Mutating a minibinder against a cyanobacterial AIG2-like protein

The target, a gamma-glutamylcyclotransferase AIG2-like domain-containing protein from Cyanophyceae: MADSRQHFFVYGTLKPGYRGFHQFCQAHNPHIQPAQTSGRIYHLPQAGYPAMTKESGRVRGILLIFENVPGLMATLDDYEGYNPQAAPDQNHYQRIWQRVWSLSGADLGGAWVYVMGLERVKREHGQWLPNGEWPKI

The starting design, a helical minibinder of 75 residues: DEERRRRLEEAYERAFIEIARIARENPAYREDAEYYEEFAEILEAFQEKMDYYLENGGGDGEEIAEEYLAKVKAL

Backbone model:
């Protein structure tokens, strides 16, 4: 059977222990593990949550693997404010597919990631997080 | 010391996955909000301790892993 599991790399409120995970992910009991991917991460001080850009760098987060949950993509897209039918400048985040690695450097394949454009990060007064990880609180 | 950091990261990854697996396999994980909250606190504390040693050096990854594995098993 082809792999129908849904792979998400999360770095903000969808991480285990945060309210997005509790609200949308916990009941589906996904596999969770530490991971990293390419990009830069910022804290958005007025919004109170992070944004990752496609800039060069490393972001630490969590890989979630779901067992083909019906409607999961639409649910998470709605939570992140991503509408695939809208123009990029109308979306808060974009959902992209990119490679992820374990913290020790092993290739974990691809995962969906929600990213924000650098222009919007600047407009939101994003504060770069140089260690690549969004801290709790 | 890149070798020390790599070994600590490997211990962290293995233990994280096992701690999470133990919790996720317990029926209370989905049925008891208090169980989930205690698991989440254990996982958070584990991450904070490992991040501290990754940043500052020192620490015994296997010993830390055994401590937090025992905590999740005791829930």

The site centres on a target strand running from His31 to Pro34. Binder helix 1 lies against it and reaches target Ile62 and the Ser102–Ser104 loop. Helix 2 meets target Gln26, Ala27 and Asn29, while helix 3 extends from target Gly17 and Phe21 to the charged residues Arg60, Glu133 and Lys136.

Every structure and effect described here is predicted, and none comes from a binding measurement. Each round mutates the working design, meaning the best so far, and is compared with it.

Round 1. Glu13→Asp + Ala20→Val changes two residues in helix 1. Binder Glu13 rests against target Ser102 and hydrogen-bonds to Ser104 and the Leu103 backbone, while binder Ala20 sits against target Ile32. The pair ranks far lower, and no reliable binding pose emerges. A branched valine may crowd a spot that suits alanine, but this round cannot separate the two mutations.

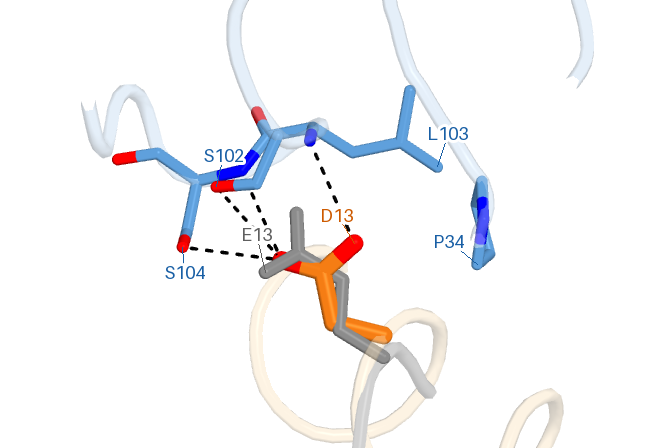
Glu13→Asp beside target Pro34, Ser102, Leu103 and Ser104, with the old side chain in gray, the new one in orange and target residues in blue. Throughout, dashed lines are the polar contacts of just the one model drawn; the text follows the consensus of the predictions, so the two can differ.

Round 2. Phe16→Val replaces a helix 1 ring that lies across target Ile32, Gln33, Pro34 and Ile62. The mutation is expected to reduce affinity sharply. The binder can no longer be placed with confidence. Valine is hydrophobic too, but probably too small to cover the broad, largely nonpolar patch under the ring.

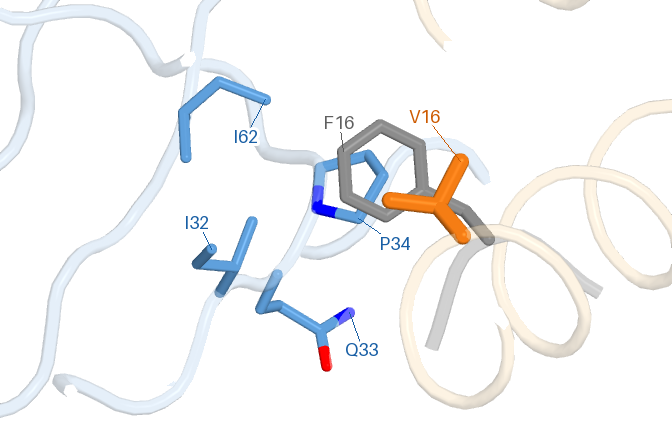
Phe16→Val with target Ile32, Gln33, Pro34 and Ile62.

Round 3. Leu43→Met + Asp51→Ser alters helix 3. Binder Leu43 only grazes target Ile32, and binder Asp51 forms a salt bridge with target Arg60 while lying near the like-charged Glu133. The variant underperforms badly in silico, leaving its position on the target uncertain. Losing the salt bridge may cost more than relieving the repulsion gains, although the flexible methionine could also be responsible.

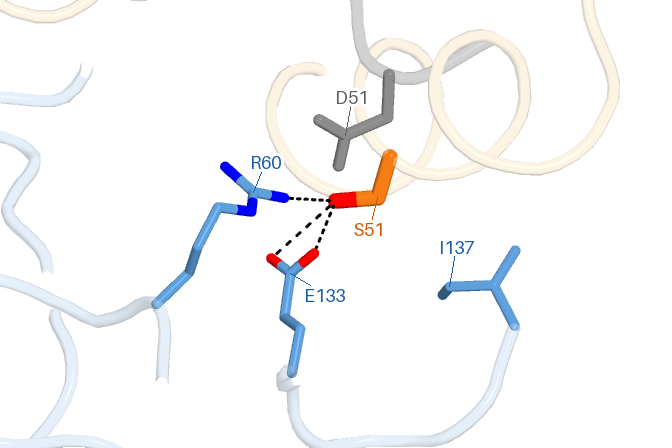
Asp51→Ser with target Arg60, Glu133 and Ile137.

Round 4. Gln47→Met changes a helix 3 residue that has no lasting contact with the target. It is predicted to be neutral, and the starting sequence remains the working design. Methionine brushes target Pro16 and Ile62, perhaps too lightly to matter. Shifts elsewhere may also cancel out: for example, binder Glu55 gains a hydrogen bond to target Asn131, while binder Glu13 loses its bond to target Ser104.

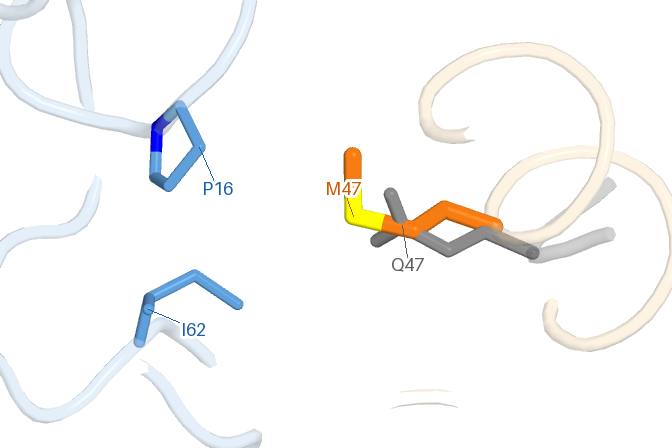
Gln47→Met with target Pro16 and Ile62.

Round 5. Glu13→His puts an imidazole ring in place of the carboxylate that bonds to the target's Ser102–Ser104 loop. The change is predicted to be strongly deleterious and yields no trustworthy complex. Serine hydroxyls and backbone amides are good hydrogen-bond donors, and a mostly uncharged ring probably serves them less well than a carboxylate.

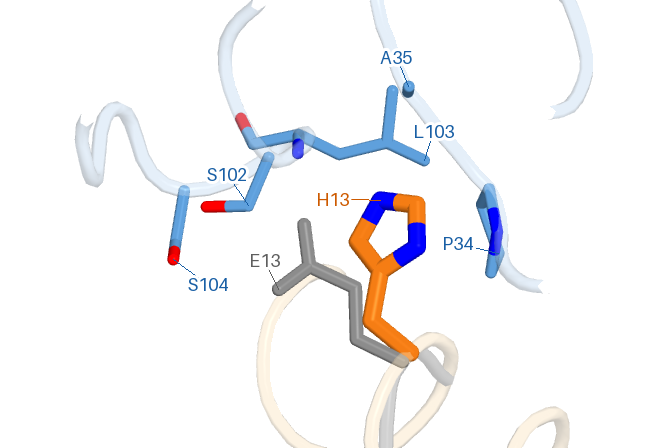
Glu13→His, overlaid on the working design's pose, with target Pro34, Ala35, Ser102, Leu103 and Ser104.

Round 6. Glu13→Tyr offers the same target loop a large aromatic side chain tipped with a hydroxyl. It ranks far below the working design, with no dependable pose to inspect. Tyrosine can form hydrogen bonds, but its bulk and lack of charge plausibly make it a poor substitute here.

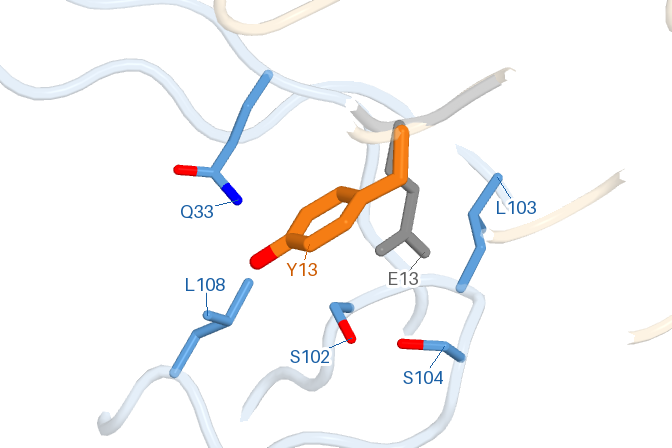
Glu13→Tyr, overlaid on the working design's pose, with target Gln33, Ser102, Leu103, Ser104 and Leu108.

Round 7. Ile17→Val trims one carbon from a helix 1 residue that leans on target Gln33. Affinity is expected to fall steeply, and the binding arrangement becomes uncertain. Isoleucine's extra reach may be needed to meet the strand, though that contact alone hardly explains so large an effect.

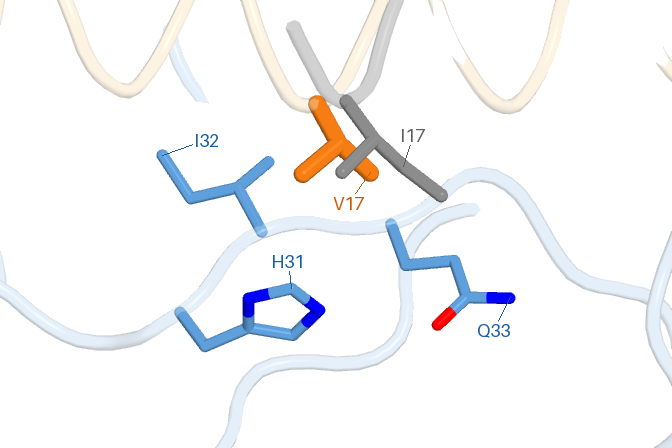
Ile17→Val with target His31, Ile32 and Gln33.

Round 8. Phe16→Thr places a small polar residue where the ring covers target Ile32, Gln33, Pro34 and Ile62. The modelled interface deteriorates severely, and no convincing pose remains. Threonine resembles valine in shape, so it probably leaves the same gap while also bringing a hydroxyl to a nonpolar surface.

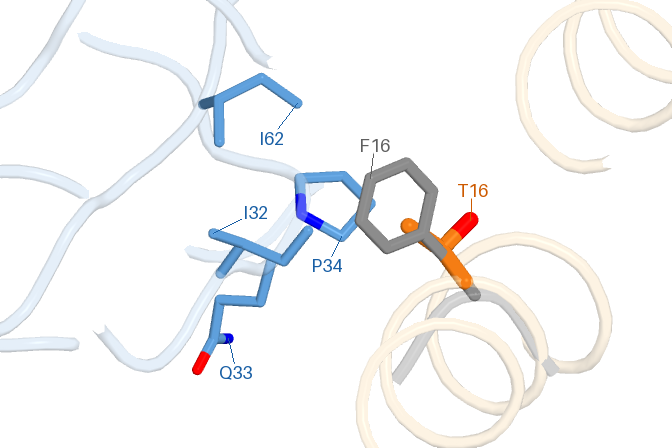
Phe16→Thr, overlaid on the working design's pose, with target Ile32, Gln33, Pro34 and Ile62.

Round 9. Glu9→Leu + Gln47→Met combines a helix 1 change with the mutation from round 4. Binder Glu9 makes only glancing contact with target Leu103, and binder Gln47 has no steady partner. The pair outperforms the starting sequence in silico and becomes the working design. Leu9 now packs against target Leu103, whereas Met47 just skims target Ile62. Since Met47 alone is neutral, the gain probably comes from pairing the two hydrophobic leucines, although a joint effect remains possible.

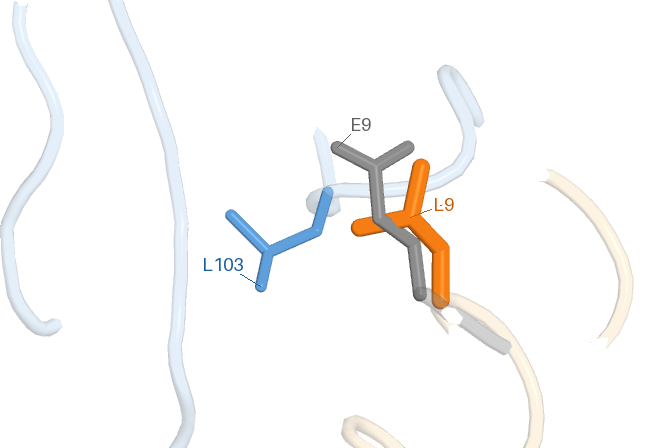
Glu9→Leu with target Leu103.

Round 10. Phe39→Met + Leu54→Tyr changes two helix 3 residues at the fringe of the interface, which lightly touch target Ile32 and Arg60 respectively. The variant ranks much lower and cannot be positioned reliably. Such slight contacts do not explain the loss. Either mutation might disturb the binder's own packing, but neither is tested alone.

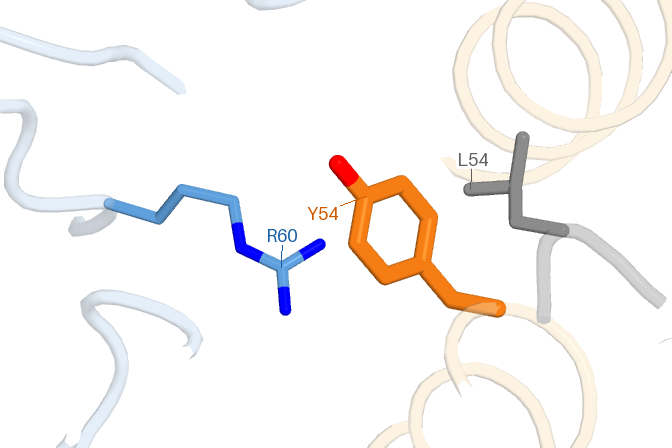
Leu54→Tyr with target Arg60.

Round 11. Glu13→Asn + Phe16→Leu alters adjacent turns of helix 1. In the working design, Glu13 hydrogen-bonds to target Ser102 and Ser104 and to the backbone of Leu103 and Ser104. Binder Phe16 still covers target Ile32, Gln33, Pro34 and Ile62. Together the mutations are predicted to be highly deleterious, with no well-defined complex. Asparagine removes the charge and leucine removes the flat ring, and either loss or both could be the cause.

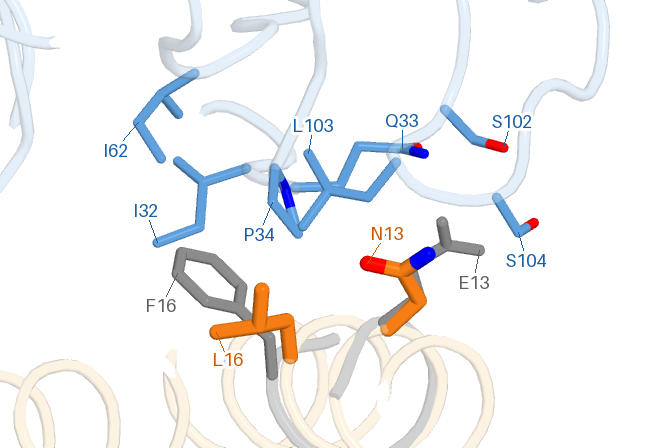
Glu13→Asn + Phe16→Leu, overlaid on the working design's pose, with target Ile32, Gln33, Pro34, Ile62, Ser102, Leu103 and Ser104.

Round 12. Ile17→Ala removes most of a side chain that now contacts both His31 and Gln33 of the target. This is expected to reduce affinity greatly. Alanine makes no lasting contact, and binder Arg24 loses its packing against target Asn29 and His31, along with a backbone hydrogen bond to Asn29. New helix 3 contacts with target His22, Tyr18 and Ile137 do not compensate. Taken with round 7, this suggests that the full isoleucine helps seat helix 1 along the strand.

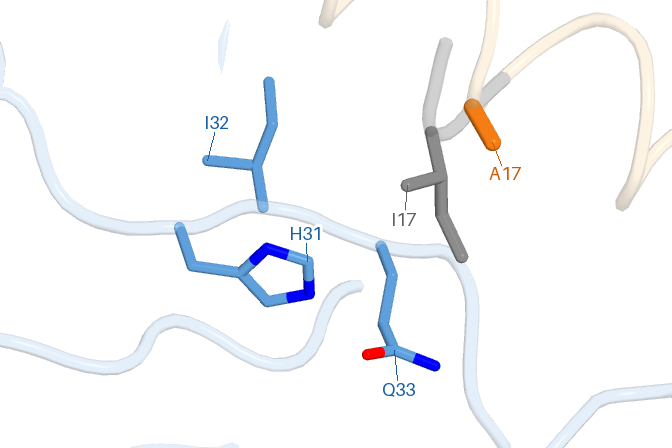
Ile17→Ala with target His31, Ile32 and Gln33.

Round 13. Arg24→Trp replaces a helix 1 residue that hydrogen-bonds to target Asn29 and to the backbone of Asn29 and Pro30, while lying against Asn29 and His31. The variant underperforms by a wide margin in silico, and its pose is unresolved. A rigid indole with a single donor probably cannot reproduce the network made by arginine's flexible chain and guanidinium group.

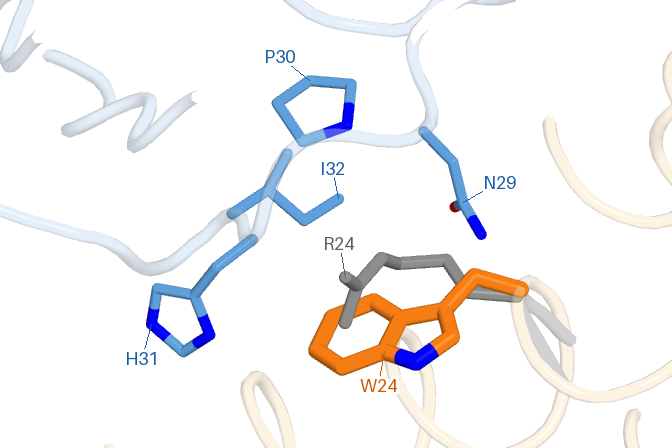
Arg24→Trp, overlaid on the working design's pose, with target Asn29, Pro30, His31 and Ile32.

Round 14. Glu44→Leu puts a hydrophobic residue in helix 3 where glutamate forms a salt bridge with target Lys136. The modelled interface improves greatly, and the mutation joins the working design. Leu44 settles against target Gly17 and Tyr18. Binder Tyr36 also gains contact with target His22, and binder Glu55 hydrogen-bonds to target Asn131. Surface salt bridges often contribute little because water competes for both charges, so covering the nearby loop may be worth more than the lost pair.

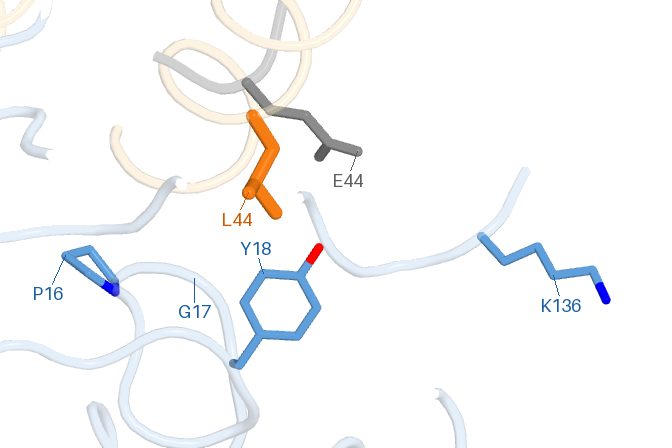
Glu44→Leu with target Pro16, Gly17, Tyr18 and Lys136.

Round 15. Glu13→Asp, this time alone, shortens the acidic side chain that currently hydrogen-bonds to target Ser102 and Ser104. It is expected to enhance affinity and is carried forward. Asp13 keeps those bonds, adds bonds to the backbone of Leu103 and Ser104, and rests against Leu103. Binder Leu9, Tyr12 and Ile17 gain contacts with target Ser104, Arg60 and His31 respectively, while binder Leu44 loses target Tyr18 and binder Glu55 loses target Asn131. The shorter carboxylate may let helix 1 sit closer to the loop. This points to Ala20→Val as the problem in round 1, although the surrounding sequence has also changed since then.

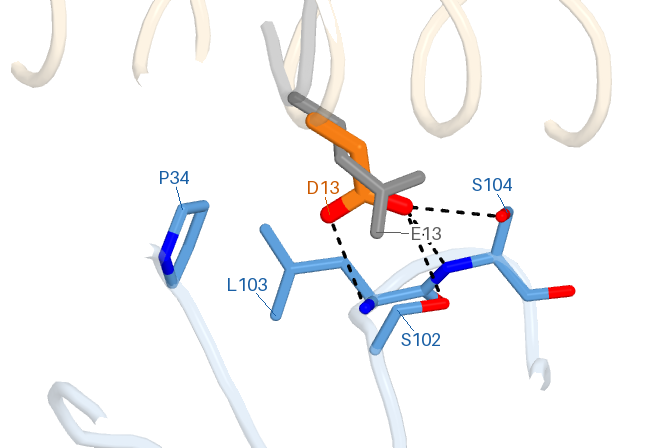
Glu13→Asp with target Pro34, Ser102, Leu103 and Ser104.

Round 16. Tyr53→Ile exchanges an aromatic residue for a branched aliphatic one at a helix 3 position with no steady target contact. The variant ranks about level with the working design and is not adopted. Isoleucine does not engage the target either, which probably explains the neutral result.

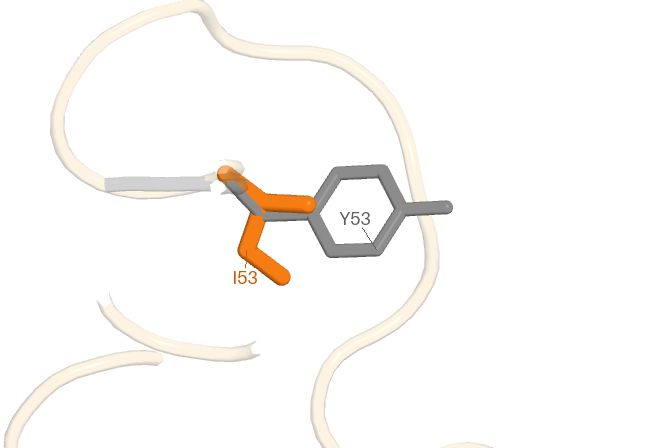
Tyr53→Ile, with no target residue close enough to be drawn.

The best design overall is the one from round 15, which carries Glu9→Leu + Glu13→Asp + Glu44→Leu + Gln47→Met. It ranks far higher than the starting design, and its interface is predicted with confidence.

Final sequence: DEERRRRLLEAYDRAFIEIARIARENPAYREDAEYYEEFAEILLAFMEKMDYYLENGGGDGEEIAEEYLAKVKAL

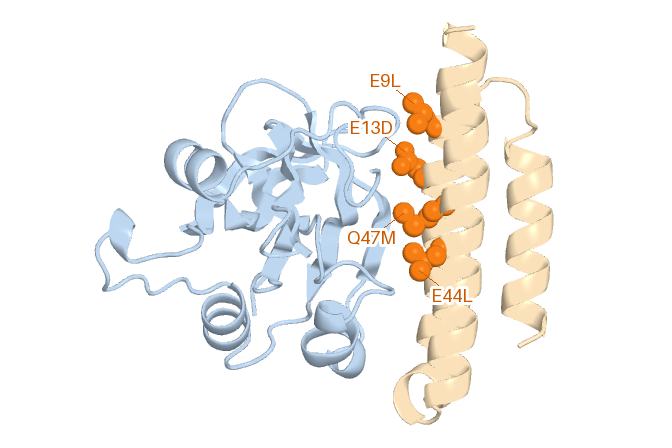
The whole final complex, with the target in pale blue, the binder in pale orange and the side chains that differ from the start as orange spheres.

Against this target, the predictions favor a binder whose first helix fits closely along the His31–Pro34 strand and the Ser102–Ser104 loop. That means a broad aromatic ring at binder position 16, a full isoleucine at 17, and an arginine at 24 to bond with target Asn29 and Pro30. At the loop they favor a carboxylate at position 13, preferably aspartate, and probably a leucine at 9 to meet target Leu103. Keeping position 20 small looks prudent, though the evidence comes from a paired mutation.

On helix 3, the predictions favor leucine over glutamate at position 44, even though Leu44 is not among the steady contacts of the final model. Positions 47 and 53 tolerate the changes tried. Binder Asp51 keeps its salt bridge to target Arg60, but its contribution is never isolated. Binder Tyr29, Arg30 and Tyr36 hold the region around target Gln26 and Phe21 and remain untested.

The changes to avoid, by these predictions, are smaller side chains at 16 or 17 and bulky rings in place of the hydrogen-bonding residues at 13 or 24. Charged residues appear most useful here where they bond to the target's backbone and polar loops, whereas the salt bridge to target Lys136 is better traded for a hydrophobic side chain.